User: The target is a Cupin type-2 domain-containing protein from Chloroflexota.

Target sequence: MTTLTQLEWRTMADDHRYLIRDMALGDTTISETVLHPDQSTKGHAHPWPEVYLCNAGEGTLYLDHDGGHPLVAGARYVIPGGVHHRVSTVKGVTFTCVFEGPRR

Starting minibinder: SEDEEEEEAAEFLEELMRELGLDDDEEFRRAIREFIRMVRRFIRELAEGRLTPEEQYRALAEFFEYVNKFSPEERLVLWVAFVLLMRAYARRR

Folding the sequences together gives this model.
């Protein structure tokens, strides 16, 4: 009998800054982030593109040296490869990221 | 509305394909349409309560098999389409 593979969320971080959980869909990663109030992600850049989909709350997505882009429920962004990105929030924000390959 | 939401999602997929250099790939566009039909059929069956847990796992396995034959950039587009469709369904339940 062949066992079907079940999709599982794996906790990647759970601290005062955020809760990050990942799910692998084959070689593609879907990541859910809860960024806690008054927190910011550390910011980084990588060669692969990434998609951001905001689920709830309010935040700001900073791309390179831009003035920022609103991260509110329903907002969608394509982040090109090589572009530095960082999220900050005052009240908390929850968003989904989608990218190819392993977590950075 | 549902029509506006679908239109916005399609526009976003076009933006993603353009960023990835896939916007002029007619063969891939046919593949996207086929995959979206597969996912919409799955969602319809879920909404109607017609799928056992085993049937749900089998449908997901079919999606994995389909998508895994594509390049990394193509797979990103297909799975983003899947996520957008599933989120729209979840919001309407």
């Amino acid at each position: 009998m062949t066992t079907l593979t079940q999709l599982e969320w794996r906790t990647m971080a759970d601290d005062h800054r955020y809760l990050i959980r990942d799910m692998a869909l084959g070689d593609t990663t879907i990541s859910e982030t809860v960024l806690h109030p008054d927190q910011s992600t550390k910011g980084h850049a990588h060669p692969w593109p990434e998609v951001y989909l905001c689920n709830a709350g309010e935040g700001t997505l900073y791309l390179d040296h831009d003035g920022g882009h609103p991260l509110v429920a329903g907002a969608r962004y394509v982040i090109p490869g090589g572009v530095h990105h960082r999220v900050s929030t005052v009240k908390g924000v929850t968003f989904t990221c989608v990218f190819e390959g392993p977590r950075r | 509305s549902e029509d506006e939401e679908e239109e916005e999602a399609a526009e976003f997929l076009e933006e993603l394909m353009r960023e990835l250099g896939l916007d002029d790939d007619e063969e891939f566009r046919r593949a996207i349409r086929e995959f979206i039909r597969m996912v919409r059929r799955f969602i319809r069956e879920l909404a109607e309560g017609r799928l056992t847990p085993e049937e749900q796992y089998r449908a997901l396995a079919e999606f994995f098999e389909y998508v895994n034959k594509f390049s990394p950039e193509e797979r990103l587009v297909l799975w983003v389409a899947f996520v957008l469709l599933m989120r729209a369904y979840a919001r309407r339940r």

All structures and binding outcomes here are a model's predictions, not measurements. What happens with the binder changes A61Q and A90E?

Expert: Neither alanine, on helix 3 or helix 4, touches the target consistently. The variant ranks better and becomes the current lead. Gln61 still makes no lasting contact, while Glu90 rests against target Met1. Binder Phe42 gains target Thr3, but binder Tyr57 and Phe64 lose contacts near the target's N-terminus. The new packing may help, though neither change is tested alone.

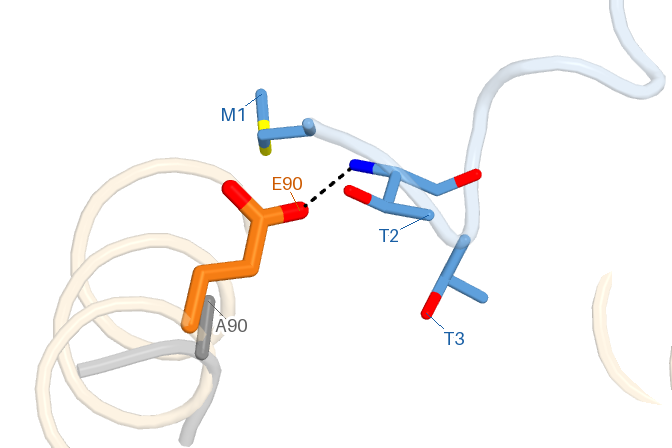
A90E is shown with the old side chain in gray, the new one in orange, and target Met1, Thr2 and Thr3 in blue. Each close-up shows one of several predicted models, with close polar atoms joined by dashes; only those that persist from model to model count as bonds in the text.

User: What about L20F with E90G?

Expert: Binder Leu20 lies against target Pro49, and Glu90 against target Met1. The predicted loss is large, so the current lead stays. Phe20 still meets Pro49, but Gly90 loses its contact, and binder Phe12 and Glu15 separate from target Val78. Glycine's flexibility may destabilize helix 4.

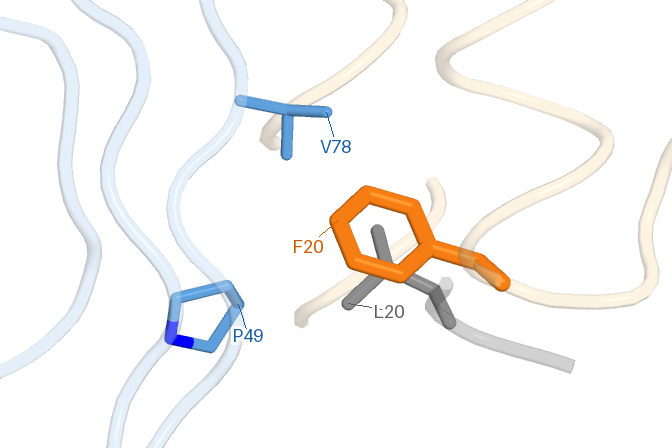
L20F appears beside target Pro49 and Val78.

User: How do E19M and R75M fare?

Expert: Binder Glu19 touches target Val78 and Pro80, while Arg75 forms a salt bridge with target Asp27. This variant ranks far worse. Met19 adds target Pro49, which binder Leu20 loses, and Met75 only grazes target Asp27 and Thr28. Removing the charge pair is a plausible cause.

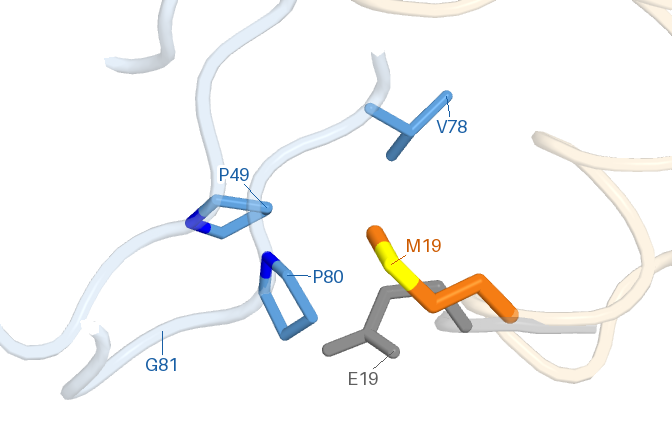
E19M is drawn with target Pro49, Val78, Pro80 and Gly81.

User: And F12N together with R87I?

Expert: Binder Phe12 nestles among target Val51, Leu53, Arg76, Tyr77 and Val78, whereas Arg87 just brushes target Asn55. The pair is predicted to be strongly deleterious, and the binder cannot be placed reliably. Small, polar asparagine probably cannot cover that largely hydrophobic strand surface, although Ile87 may contribute.

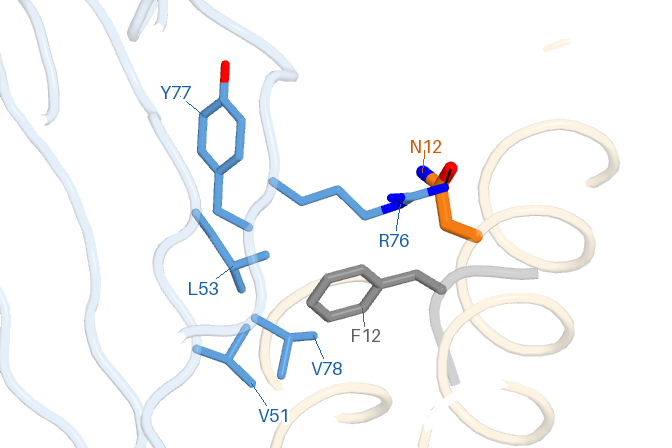
F12N is shown with target Val51, Leu53, Arg76, Tyr77 and Val78.

User: What do E73S and L84M do?

Expert: On helix 4, Glu73 has no regular target partner, and Leu84 contacts target Leu53 and Arg76. The variant is predicted to bind more tightly and becomes the current lead. Ser73 stays unengaged, Met84 keeps both partners, and binder Glu19 gains target Pro49 and a hydrogen bond to the backbone of target Gly81. Flexible methionine may fit more comfortably, but the contacts do not establish which change matters.

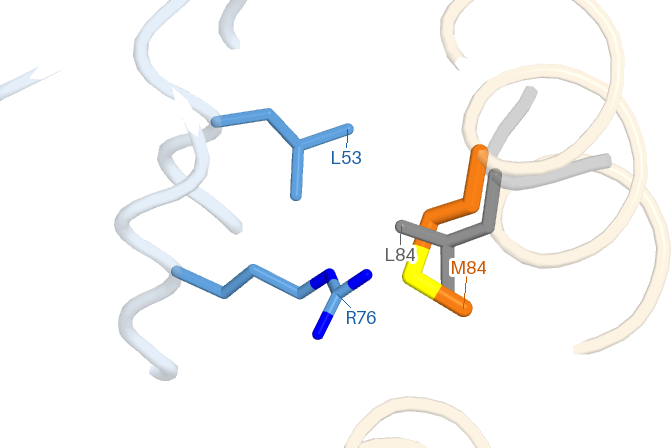
L84M appears next to target Leu53 and Arg76.

User: What follows from E15R, L16Q and L76E?

Expert: Binder Glu15 touches target Val78, Leu16 covers target Val51 and Val78, and Leu76 meets target Val98 and Phe99. The result is a large predicted loss, with no trustworthy bound arrangement. Replacing two leucines with polar side chains probably makes these nonpolar surfaces costly to bury.

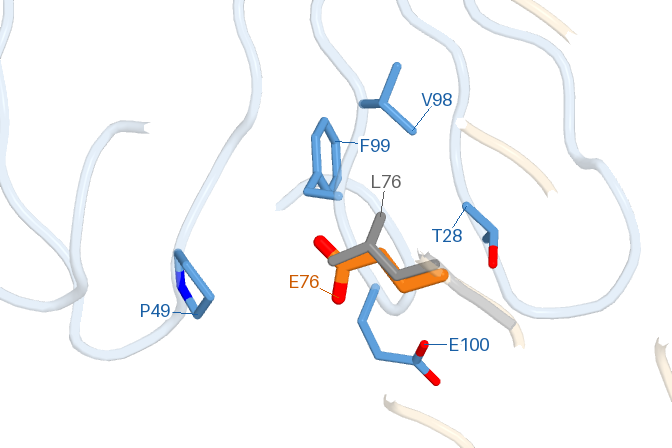
L76E, overlaid on the earlier design's pose, is shown near target Val98, Phe99 and Glu100.

User: How about F12H and W79H?

Expert: Binder Phe12 covers the patch around target Val51 and Val78. Binder Trp79 lies against target Leu25 and Thr28 and hydrogen-bonds to the Leu25 backbone. The variant ranks far worse, and its placement is too uncertain to describe. Histidine is aromatic, but probably too small and polar for one or both sites.

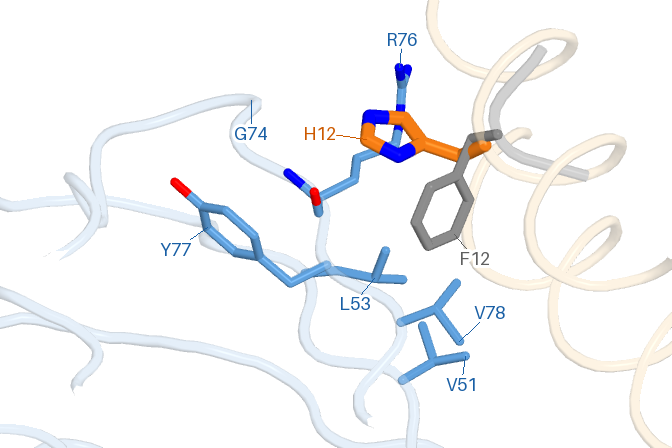
F12H, overlaid on the earlier design's pose, appears with target Val51, Leu53, Arg76 and Val78.

User: What is the effect of E15Q and E19K?

Expert: Both binder glutamates touch target Val78, and Glu19 also reaches target Pro49, Pro80 and the Gly81 backbone. The variant is predicted to bind more weakly. Gln15 only skims Val78, and Lys19 retains that valine alone. Losing the hydrogen bond and proline contacts may loosen helix 1 in this pose.

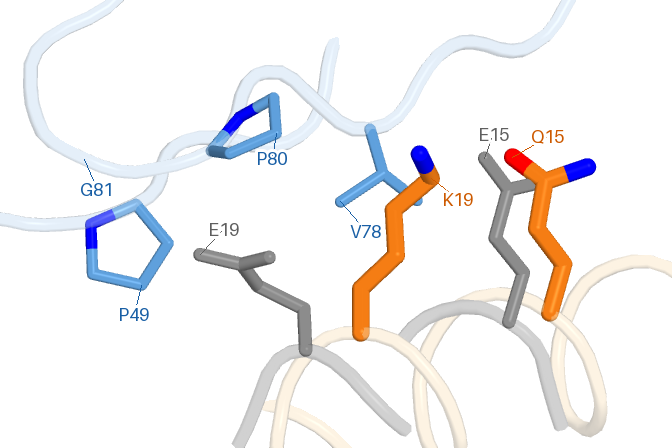
E19K and E15Q are drawn with target Pro49, Val78, Pro80 and Gly81.

User: And the combination L16G, V83E and M84Q?

Expert: Binder Leu16 contacts target Val51 and Val78, Val83 meets target Ile30 and Leu53, and Met84 meets target Leu53 and Arg76. These changes are predicted to be highly deleterious. No dependable complex emerges, probably because three hydrophobic side chains disappear at once while a charge is introduced facing nonpolar residues.

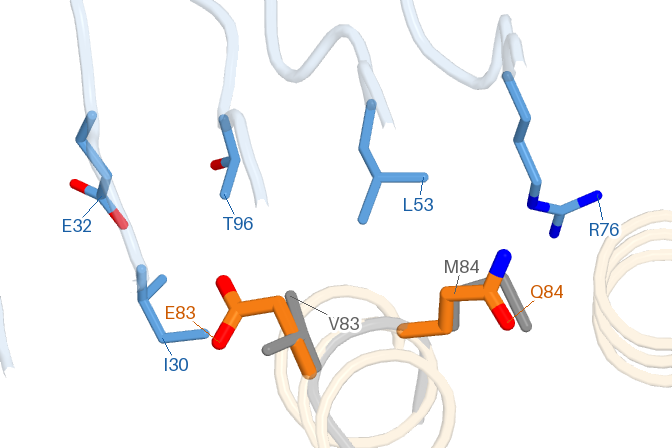
V83E and M84Q, overlaid on the earlier design's pose, are shown with target Ile30, Leu53 and Arg76.

User: Where do E5S and L60F leave things?

Expert: Binder Glu5 has no persistent contact, and Leu60 leans on target Leu7. The pair is predicted to be neutral and is not carried forward. Ser5 grazes target Arg76, while Phe60 keeps Leu7, suggesting that this loop contact accepts different hydrophobic shapes.

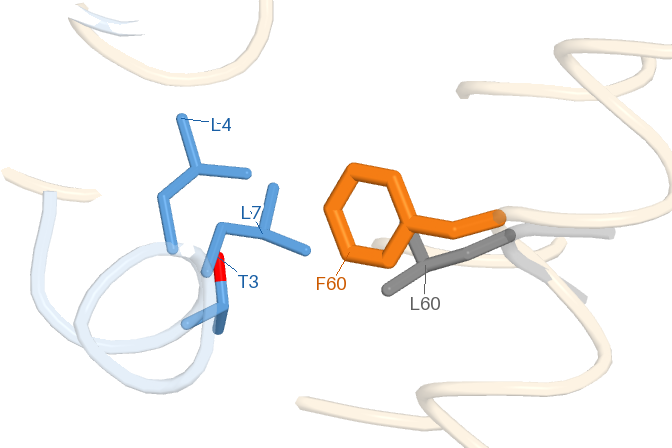
L60F appears beside target Thr3, Leu4 and Leu7.

User: What about L16V with L76A?

Expert: Binder Leu16 sits against target Val51 and Val78, and Leu76 against target Val98 and Phe99. Predicted binding is much weaker. Val16 reaches only Val51, Ala76 makes just glancing contacts, and binder Trp79 loses its hydrogen bond to target Leu25. Nonpolar character alone seems insufficient, with length likely needed at one or both positions.

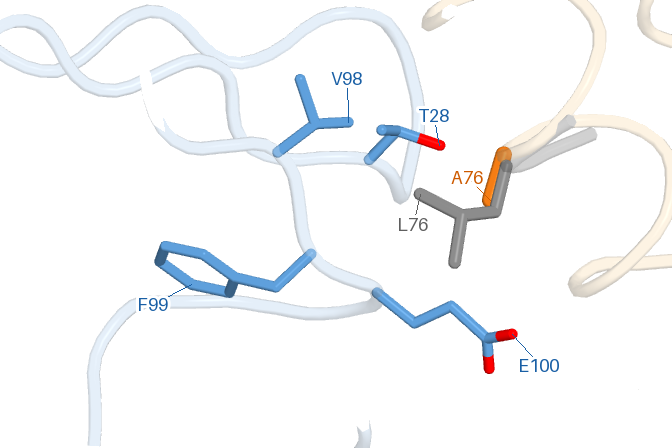
L76A is drawn with target Thr28, Val98, Phe99 and Glu100.

User: How does a variant with L60I, V83H and M84W compare?

Expert: Binder Leu60 touches target Leu7, while Val83 and Met84 share target Leu53 and reach target Ile30 and Arg76, respectively. It ranks far worse than the current lead. Ile60 adds target Leu4 and Gln6, but His83 trades Leu53 for target Thr96, and Trp84 scarcely reaches Arg76. The two rings may fit poorly over Leu53.

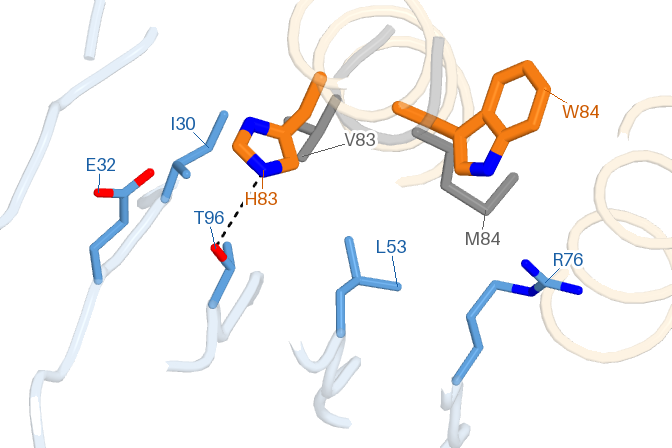
V83H and M84W appear with target Ile30, Leu53, Arg76 and Thr96.

User: What happens with Q61R and L76F?

Expert: Binder Gln61 lacks a steady partner, and Leu76 covers target Val98 and Phe99. The ranking is essentially unchanged, so the current lead stays. Arg61 remains unengaged, and Phe76 keeps both partners while adding target Glu100. This site apparently has room for a larger hydrophobic group.

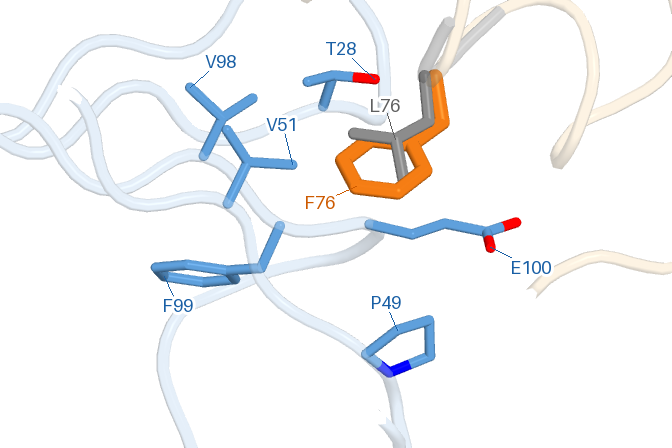
L76F is shown near target Val98, Phe99 and Glu100.

User: And E15Y, L60V and R87Q?

Expert: Binder Glu15 touches target Val78, and Leu60 touches target Leu7. In the current lead, Arg87 forms a salt bridge with target Glu32 and hydrogen bonds with target Asn55 and Thr96. The combination is predicted to be beneficial and becomes the current lead.

Tyr15 and Val60 keep the same partners. Gln87 lies against target Leu53 and Asn55, hydrogen-bonding to the Leu53 backbone and to Thr96. The binder shifts, so its Arg75 pairs with target Glu100 and its Leu76 reaches target Val51, while its Glu19 loses its packing. Glutamine's amide can both donate and accept hydrogen bonds, which may suit these strands, but the gain belongs to the three changes together.

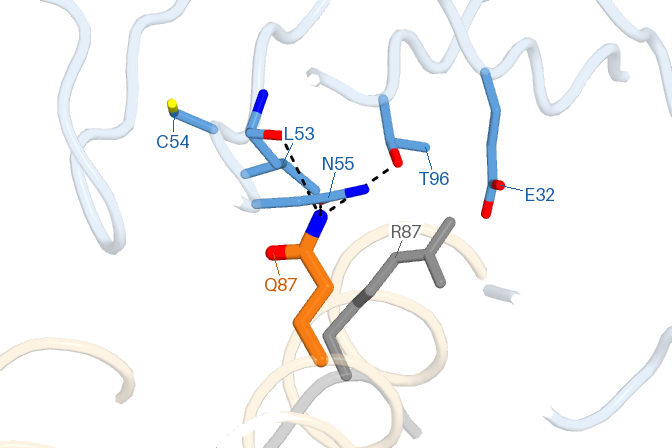
R87Q is drawn with target Glu32, Leu53, Asn55 and Thr96.

User: What do F12M, F82V and V83F do?

Expert: Binder Phe12 covers target Val51, Arg76, Tyr77 and Val78. Phe82 brushes target Ile30, and Val83 fits against target Ile30, Leu53 and Thr96. A large loss is predicted. Met12 meets only target Leu53 and Arg76, Val82 disengages, and Phe83 keeps valine's partners. The binder moves, and its Leu76 and Val80 lose Val51. Removing the ring at 12 or adding bulk at 83 could explain the poorer fit.

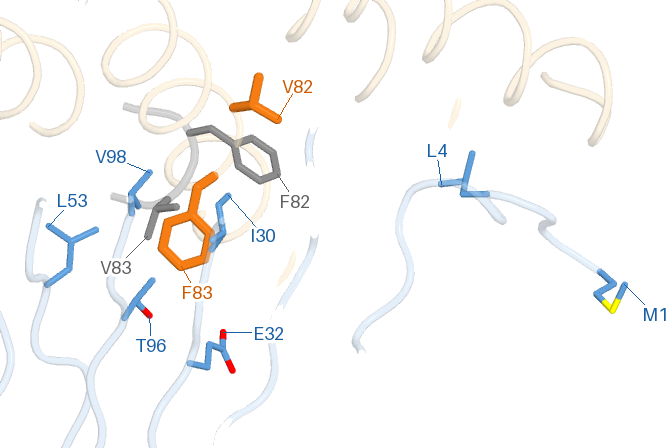
V83F and F82V appear with target Ile30, Leu53 and Thr96.

User: How do Y15M and R75Y fare?

Expert: Binder Tyr15 rests on target Val78, and Arg75 forms the salt bridge with target Glu100. This variant ranks worse. Met15 retains Val78, while Tyr75 lies against target Asp27 without a charge pair. As with the earlier methionine at 75, the likely problem is losing a positive charge beside acidic target residues.

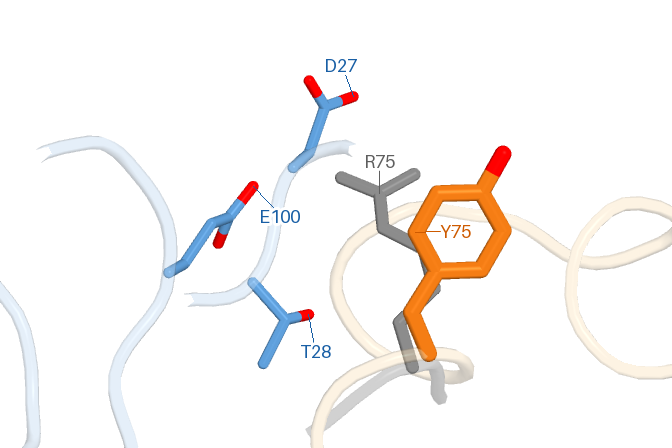
R75Y is shown with target Asp27, Thr28 and Glu100.

User: What about E8T with L20F?

Expert: Binder Glu8 and Leu20 make only faint contact with target Arg76 and Pro49, respectively. The predicted effect is neutral, and the current lead stays. Thr8 hydrogen-bonds to Arg76 and Phe20 settles against Pro49, so the contacts do not explain the lack of gain. Tolerance of Phe20 here points toward E90G in the earlier loss, although the background differs.

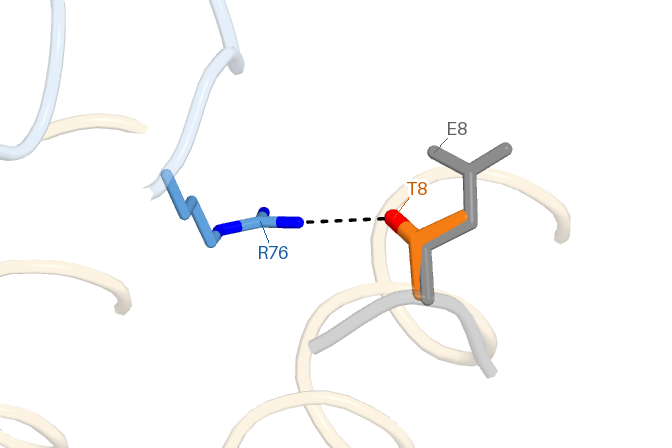
E8T appears beside target Arg76.

User: Which design is best overall?

Expert: It is the variant that adds E15Y, L60V and R87Q to the retained A61Q, A90E, E73S and L84M. It ranks far better than the start, and its interface is predicted with confidence.

Final sequence: SEDEEEEEAAEFLEYLMRELGLDDDEEFRRAIREFIRMVRRFIRELAEGRLTPEEQYRAVQEFFEYVNKFSPSERLVLWVAFVMLMQAYERRR

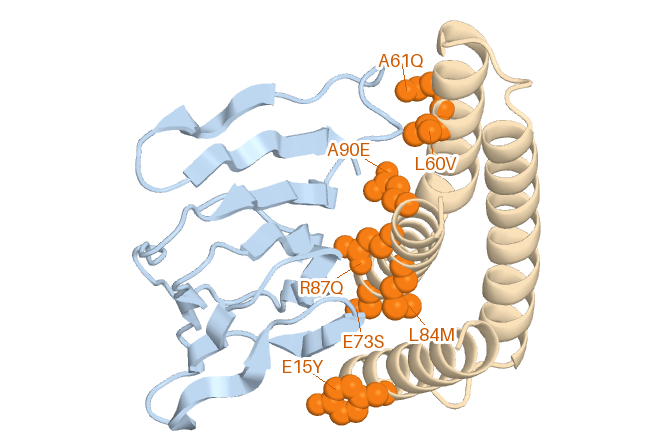
The whole final complex shows the target in pale blue and the binder in pale orange, with side chains that differ from the start as orange spheres.

User: What does this target want from a binder?

Expert: The predictions favor a hydrophobic face on helices 1 and 4 covering the target's strands. On helix 1, that means phenylalanine at 12 and leucine at 16 over target Val51 and Val78. On helix 4, it means leucine or phenylalanine at 76 and valine at 80 near target Val98, tryptophan at 79 against target Leu25, and compact valine at 83 beside flexible methionine at 84 over target Leu53.

Around that face, they favor arginine at binder position 75 near target Asp27 or Glu100, and a hydrogen-bonding residue such as glutamine at 87. Binder position 60 accepts several hydrophobic side chains, and 15 accommodates glutamate or tyrosine.

Because every variant combines changes, these preferences are inferences. The predictions argue against polar or shortened side chains in the hydrophobic face, bulky rings at 83 and 84, glycine within the helices, and removing the positive charge at 75.